Our target is a bacterial protein, the probable endolytic peptidoglycan transglycosylase RlpA. The site consists mostly of loops and short strands, where arginines sit among aromatic side chains and exposed backbone.

Here is the target: MPRLSAVLLASVVTASACGASALETRTGRASYYSDALAGRSTASGEPYDPGELTAATRDLPFDTRVRVTRVDTGESVVVRVNDRGPFGDRRRIIDLSRAAAERLHMIREGVIEVRVEILAED

And here is our starting design, a helical minibinder of 88 residues: MDKKKLLKLLKKAAKKVAKFFKKKGSKEDEKILEDVEFRIERVIQAGEIDSEADLREFLESLRENPKMYKVAKELVKELIEYMREAEQ

Here is the predicted structure of the unmutated complex.
Amino acid sequence: MPRLSAVLLASVVTASACGASALETRTGRASYYSDALAGRSTASGEPYDPGELTAATRDLPFDTRVRVTRVDTGESVVVRVNDRGPFGDRRRIIDLSRAAAERLHMIREGVIEVRVEILAED
Amino acid sequence: MDKKKLLKLLKKAAKKVAKFFKKKGSKEDEKILEDVEFRIERVIQAGEIDSEADLREFLESLRENPKMYKVAKELVKELIEYMREAEQ
Repeated sequence: MPRLSAVLLASVVTASACGASALETRTGRASYYSDALAGRSTASGEPYDPGELTAATRDLPFDTRVRVTRVDTGESVVVRVNDRGPFGDRRRIIDLSRAAAERLHMIREGVIEVRVEILAED
Repeated sequence: MDKKKLLKLLKKAAKKVAKFFKKKGSKEDEKILEDVEFRIERVIQAGEIDSEADLREFLESLRENPKMYKVAKELVKELIEYMREAEQ
């Protein structure tokens, strides 16, 4: 009985591994907010706070959490979507708060290549 | 359109809209206008807006913020009118 149940659990574990993933992954470029935007309203109605881990995307629902991974270093940060943009260049897929950009060590570079994983359940 | 010219037209449009909200006595709309103008200015400087289509995309991105959208609609309308006049 216990050994047979363990075999069944192993089968369930295999199915669970197939189901455990980020909802979606995007690749592109990230930039970050100018300090001049501090305190100004975002598209969600929240003021931009450079110290909070937030981001702008063109289409993700507000309060969506995403993991942003810097491709060349593997460093990552989780941010909450509270704004809209970037516009124009479609290769730019996300604008990061100052705090998020600092965690990715991207301030000097300004623009980096990233992978963005849309996280389930917020 | 040239960035410098588009920024000049933005300033002109923002001044016109500011007078409108000042006459209505809406301090909230005047403050929101400053934020909207600044956002448009920044995206023009970044090269992300250079056409009417870009401005309409920017405007649509604000729909989820009704107070901001209301003000942005007036500013974008006036800016587009000035852009069209500049094309003759």

The binder's second helix lies against target Leu37, Arg40 and Ser41, while its third helix and neighbouring loops meet target Phe87 and Arg84. All structures and binding outcomes here are computed, and none has been measured. Each trial alters the best design so far, which we call the incumbent.

We begin with E34W, for which predicted binding is lower. Binder Glu34, in the second helix, only grazes target Arg40, and tryptophan does no more. Losing a negative charge near an arginine may matter, but the contacts don't explain the drop.

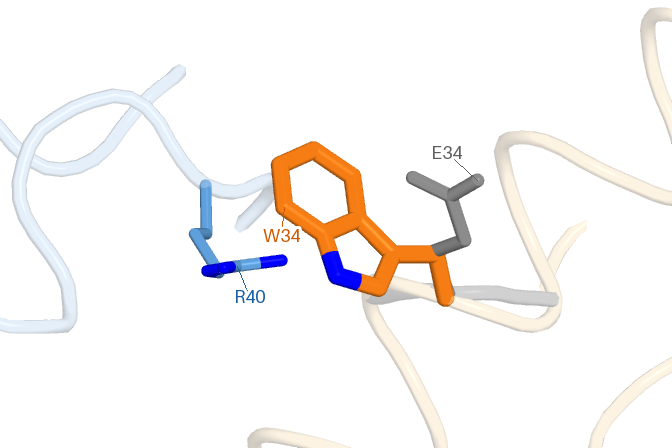
E34W beside target Arg40, with the old side chain gray, the new one orange and target residues blue. Dashes in these pictures mark polar contacts in a single prediction; the text counts only contacts that most of the models share.

If F38Q is introduced, binding is expected to weaken. Binder Phe38, a turn further along, rests on target Ala36, Leu37 and Arg40. With glutamine, the complex has no reliable predicted arrangement. Perhaps a polar amide suits this largely nonpolar patch poorly.

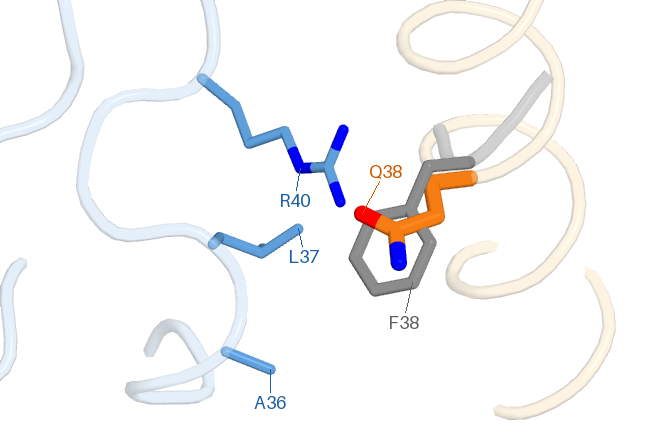
F38Q with target Ala36, Leu37 and Arg40.

E57G+S61A+E64G is likely to be highly detrimental to binding. In the incumbent, binder Glu57 and Ser61 on the third helix touch target Phe87, while Glu57 and the loop residue Glu64 form salt bridges to target Arg90 and Arg84 respectively. The variant removes both charges and cannot be placed confidently, but we can't apportion the blame.

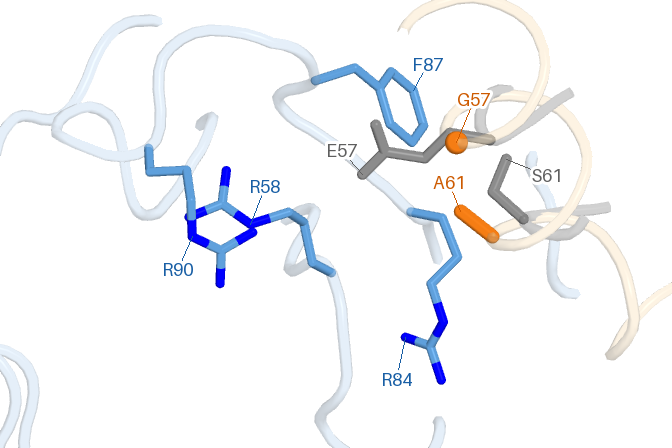
S61A and E57G with target Arg58, Arg84, Phe87 and Arg90.

Should the binder carry E64N alone, its predicted affinity falls sharply. Binder Glu64 lies against target Phe62 as it pairs with Arg84. Asparagine is shorter and neutral, and no dependable pose emerges, which suggests that reach, charge or both matter here.

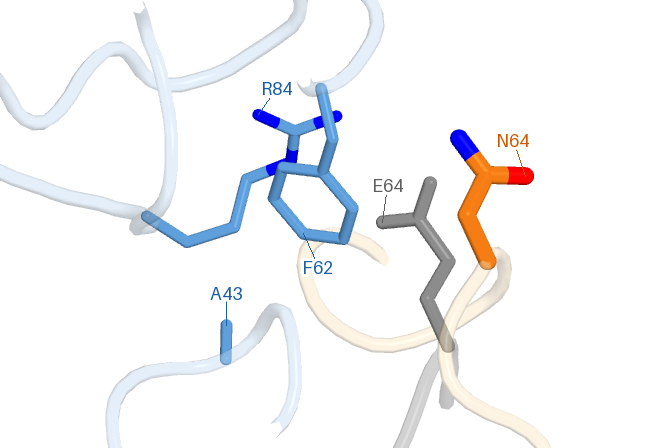
E64N with target Ala43, Phe62 and Arg84.

With M68A, the modelled association seems to deteriorate. Binder Met68, in the fourth helix, leans on target Ser41, whereas alanine makes no lasting contact. Binder Asp35 also loses its hydrogen bond to that serine's backbone, and Asn65 comes off target Ala43. Despite new contacts elsewhere, the methionine appears to help seat this edge.

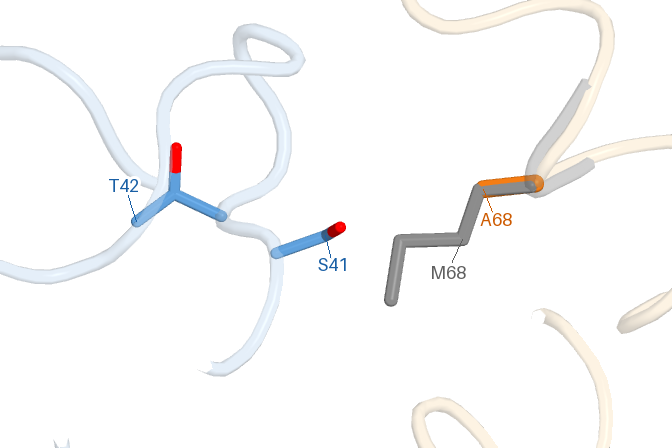
M68A with target Ser41 and Thr42.

Consider L62V. Predicted affinity is neither appreciably raised nor lowered, and the incumbent stays. Binder Leu62, on the third helix, rests against target Ala43, which the shorter valine scarcely reaches. That contact apparently contributes little.

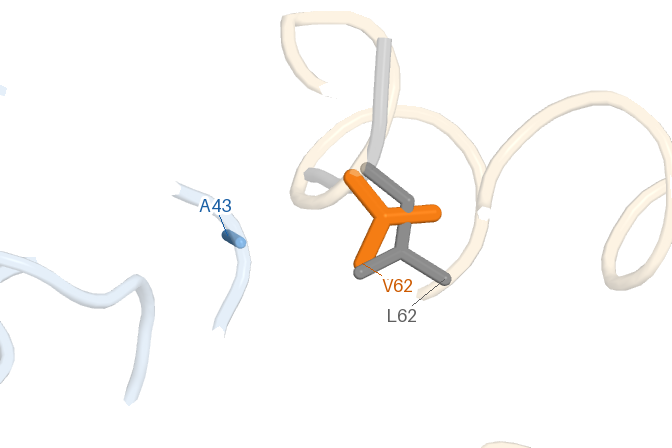
L62V beside target Ala43.

For E34K+E48D+E64L, computed binding is much lower. Binder Glu48, in a loop, touches target Phe87, hydrogen-bonds to its backbone and pairs with Arg92. The variant shortens this side chain, puts a positive charge near target Arg40 and removes the acid facing Arg84. No trustworthy pose results, and any of these changes could contribute.

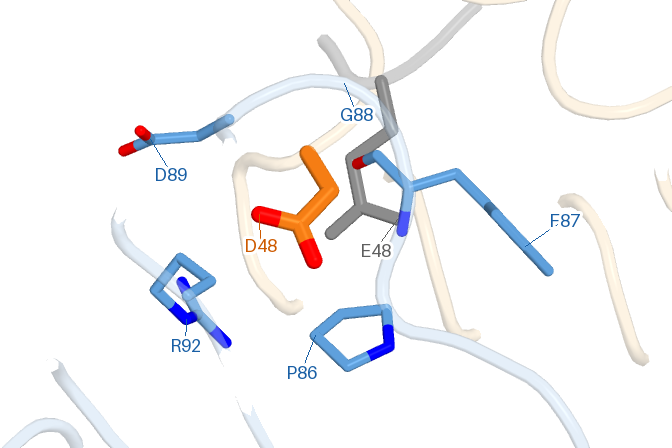
E48D with target Pro86, Phe87, Gly88 and Arg92.

If E48V is introduced by itself, binding is predicted to weaken greatly. Valine's side chain can form neither the hydrogen bond to target Phe87 nor the salt bridge to Arg92, and the binder's placement becomes uncertain. I infer that this position needs a polar group with some reach.

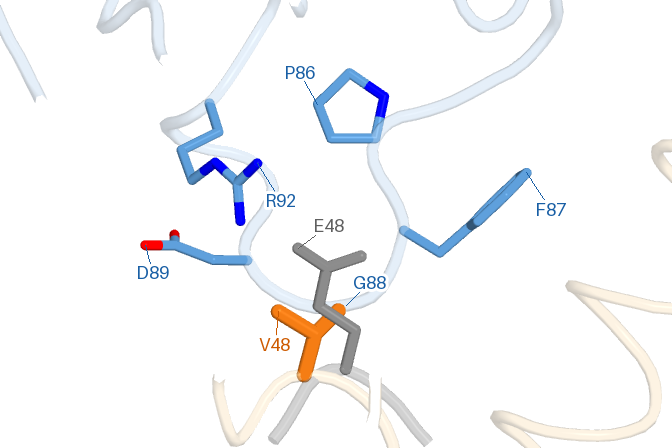
E48V with target Pro86, Phe87, Gly88 and Arg92.

F38A is likely to be beneficial for binding, and it becomes the incumbent. Alanine keeps the contact with target Arg40 but gives up Ala36 and Leu37. Binder Arg42 now settles on that leucine, while binder Arg39 loses its hydrogen bond to the backbone of target Ser41. So the ring is dispensable. Since glutamine fares worse, a small nonpolar residue may simply let the helix sit better.

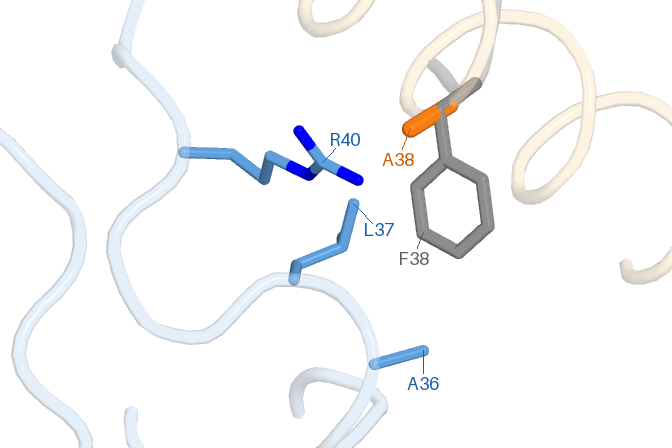
F38A with target Ala36, Leu37 and Arg40.

Should the binder carry L62S+N65F+M68N, its affinity is expected to fall steeply. Binder Asn65, in a loop, hydrogen-bonds to the backbone of target Thr42, which a phenylalanine side chain cannot do. Its flanking partners, Leu62 and Met68, also lose their greasy side chains next to target Ala43 and Ser41. With no credible pose, we can't separate these effects.

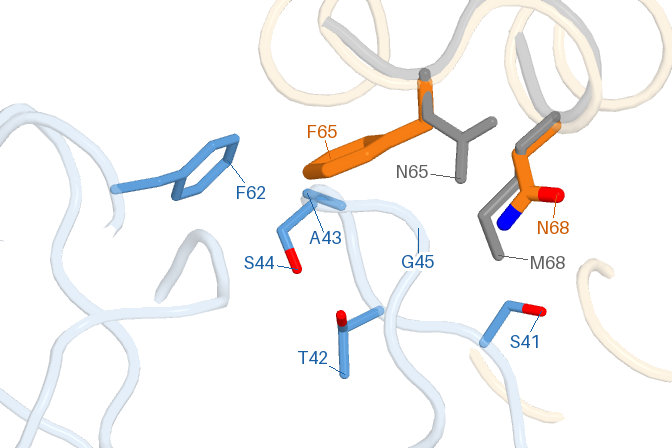
N65F and M68N, laid onto the earlier design's pose, with target Ser41, Thr42, Ala43 and Phe62.

With D35E, the predicted association seems to deteriorate badly. Binder Asp35, on the second helix, pairs with target Arg40 and hydrogen-bonds to both the side chain and backbone of Ser41. Glutamate keeps the charge, yet the binder finds no convincing position. One extra methylene probably carries the carboxylate past a tightly spaced set of partners.

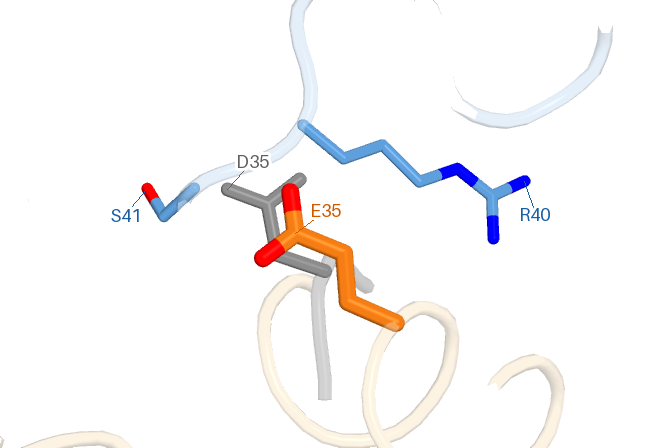
D35E with target Arg40 and Ser41.

Consider R42S+V43Y+L62Q. Predicted affinity is raised, and we carry all three forward. The partners stay the same: binder Ser42 meets target Leu37, Tyr43 meets Phe87, and Gln62 meets Ala43. Binder Glu57 gains bonds to target Arg58 and the Gly88 backbone, and binder Arg39 regains its bond to Ser41, although Glu48 stops packing against Phe87. Aromatic pairing and less positive charge facing an arginine-rich site are both plausible explanations, but neither is isolated.

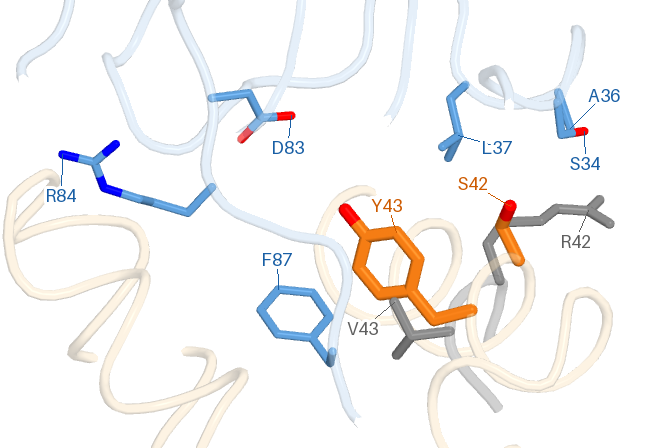
R42S and V43Y with target Leu37, Asp83, Arg84 and Phe87.

For R39F+A46N+E48Q, computed binding is higher, giving us a new incumbent. On the second helix, binder Phe39 trades arginine's bonds with target Asp83 and Ser41 for packing across Tyr33, Leu37, Arg40 and Ser41. Binder Asn46 hydrogen-bonds through its backbone to target Arg92, which alanine only brushed.

Binder Gln48 gives up the Arg92 salt bridge but keeps the bond to the Phe87 backbone. It also hydrogen-bonds to target Asp95, where glutamate faced a like charge. Broader packing and relieved repulsion could both help, though the credit belongs to the set.

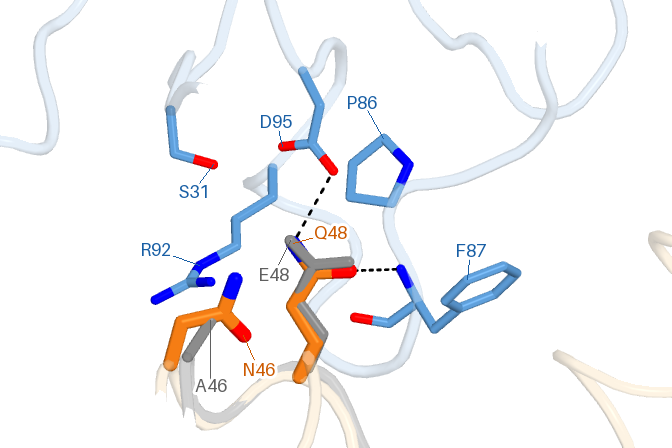
E48Q and A46N with target Pro86, Phe87, Arg92 and Asp95.

If E34S is introduced, predicted binding stays about the same, so we keep the glutamate. Serine turns a glancing contact with target Arg40 into a hydrogen bond, with no evident benefit. This also suggests that lost charge alone doesn't explain the tryptophan result.

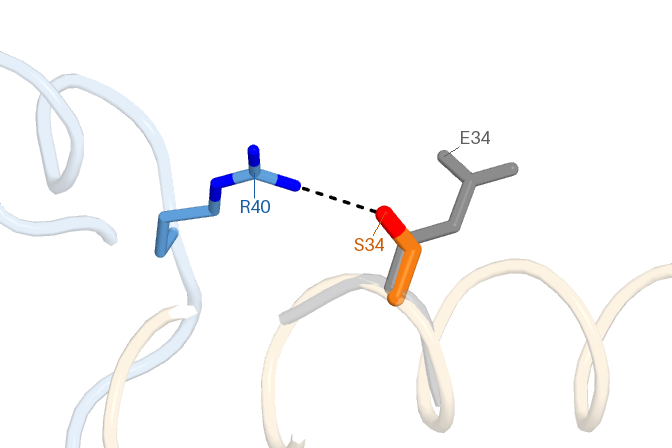
E34S beside target Arg40.

E57D is likely to be neutral for binding, and the incumbent stands. The shorter acid loses binder Glu57's bonds to target Arg90 and Gly88, and only skims Phe87. Binder Gln48 gains a backbone-to-backbone hydrogen bond with Gly88, which may compensate. That particular salt bridge appears not to be essential.

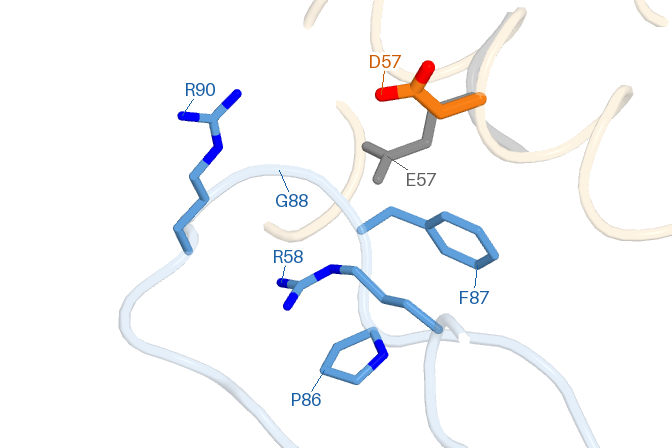
E57D with target Arg58, Phe87, Gly88 and Arg90.

Should the binder carry E57Q+S61E+E64Q, its modelled affinity falls a long way. Binder Gln57 makes only glancing contacts, Glu61 touches target Arg58 in place of Arg84, and Gln64 offers Arg84 a hydrogen bond instead of a salt bridge. Binder Asn65 also loses its bonds to target Ser41 and Thr42. This fits a need for Glu64, although its neighbours change too.

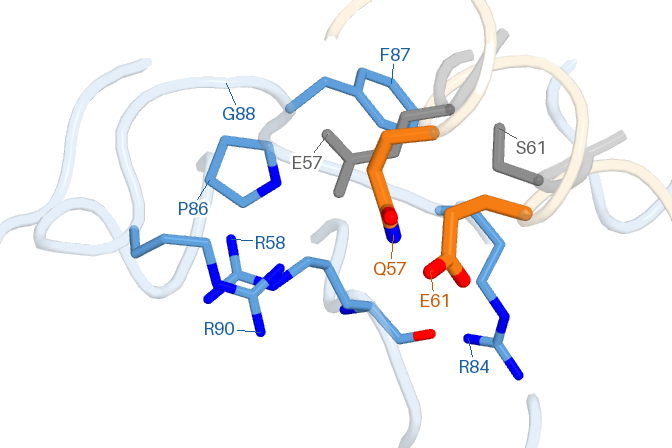
E57Q and S61E with target Arg58, Arg84, Phe87 and Arg90.

With F39W+E57M+M68P, the computed association seems to deteriorate severely. Binder Trp39 extends its contacts to target Thr42 and Tyr48, but Met57 keeps only the packing on Phe87, and Pro68, a poor helix former, has no persistent contact. Binder Asp35 and Asn65 lose their hydrogen bonds to the target's Ser41–Thr42 strand. The larger ring may be crowding that strand, or the other substitutions may be responsible.

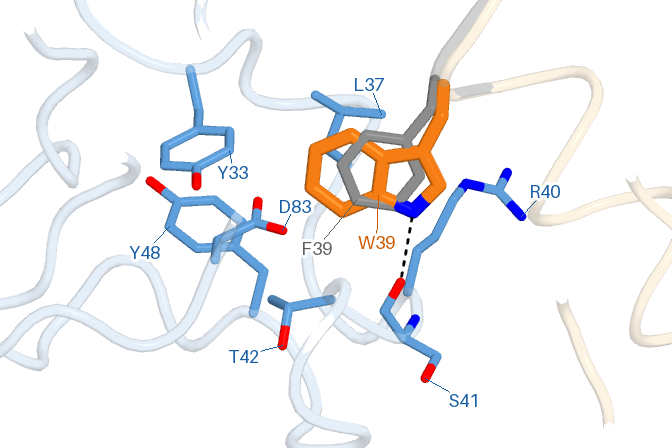
F39W with target Tyr33, Leu37, Arg40, Ser41, Thr42 and Tyr48.

Consider F58L. Predicted affinity is lowered. Leucine, like binder Phe58 on the third helix, touches target Phe87, but binder Gln48 slips off that ring and Asn65 loses its bond to target Ser41. The aromatic side chain may help hold its neighbours in position.

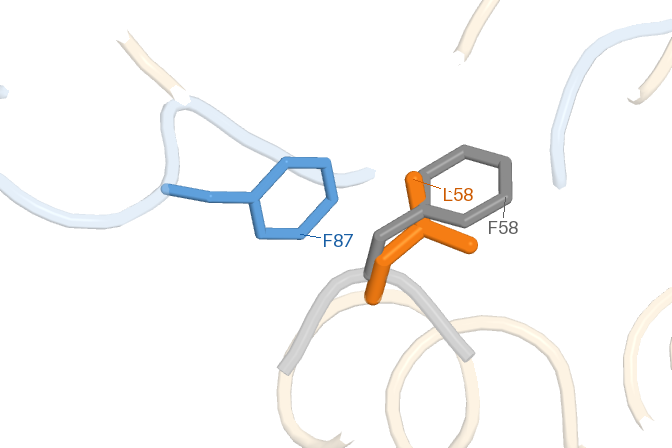
F58L beside target Phe87.

The best design overall therefore carries F38A+R39F+R42S+V43Y+A46N+E48Q+L62Q. It has a confidently modelled interface and is predicted to bind far better than the starting design.

Here is its sequence: MDKKKLLKLLKKAAKKVAKFFKKKGSKEDEKILEDVEAFIESYIQNGQIDSEADLREFLESQRENPKMYKVAKELVKELIEYMREAEQ

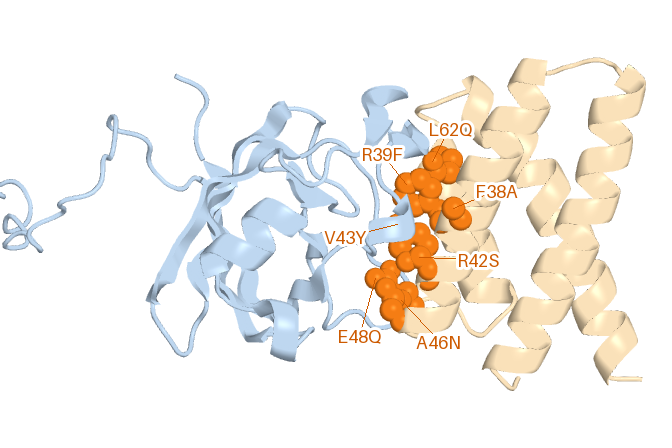
The final complex, with the target pale blue, the binder pale orange and side chains that differ from the start as orange spheres.

So what does this target want? The predictions favor three polar anchors on the binder: a short acid, Asp35, at target Arg40 and Ser41; a long acid, Glu64, at target Arg84; and a long polar side chain at position 48 that reaches the backbone of target Phe87, with glutamine in the best design. Binder Asn65 adds hydrogen bonds along the target's strand, though it is never varied alone.

Around these anchors, they favor a small residue at binder position 38 and aromatic Phe58 against target Phe87. Binder Tyr43 at that same ring and Phe39 over target Tyr33 and Leu37 belong to favored combinations. Binder positions 34, 57 and 62 tolerate serine, aspartate and valine respectively.

On the binder, the predictions argue against lengthening Asp35, replacing Glu64 with a neutral residue, trimming Met68 or Phe58, and placing tryptophan at 34, glutamine at 38 or valine at 48. Additional contacts alone are no guarantee of better predicted binding.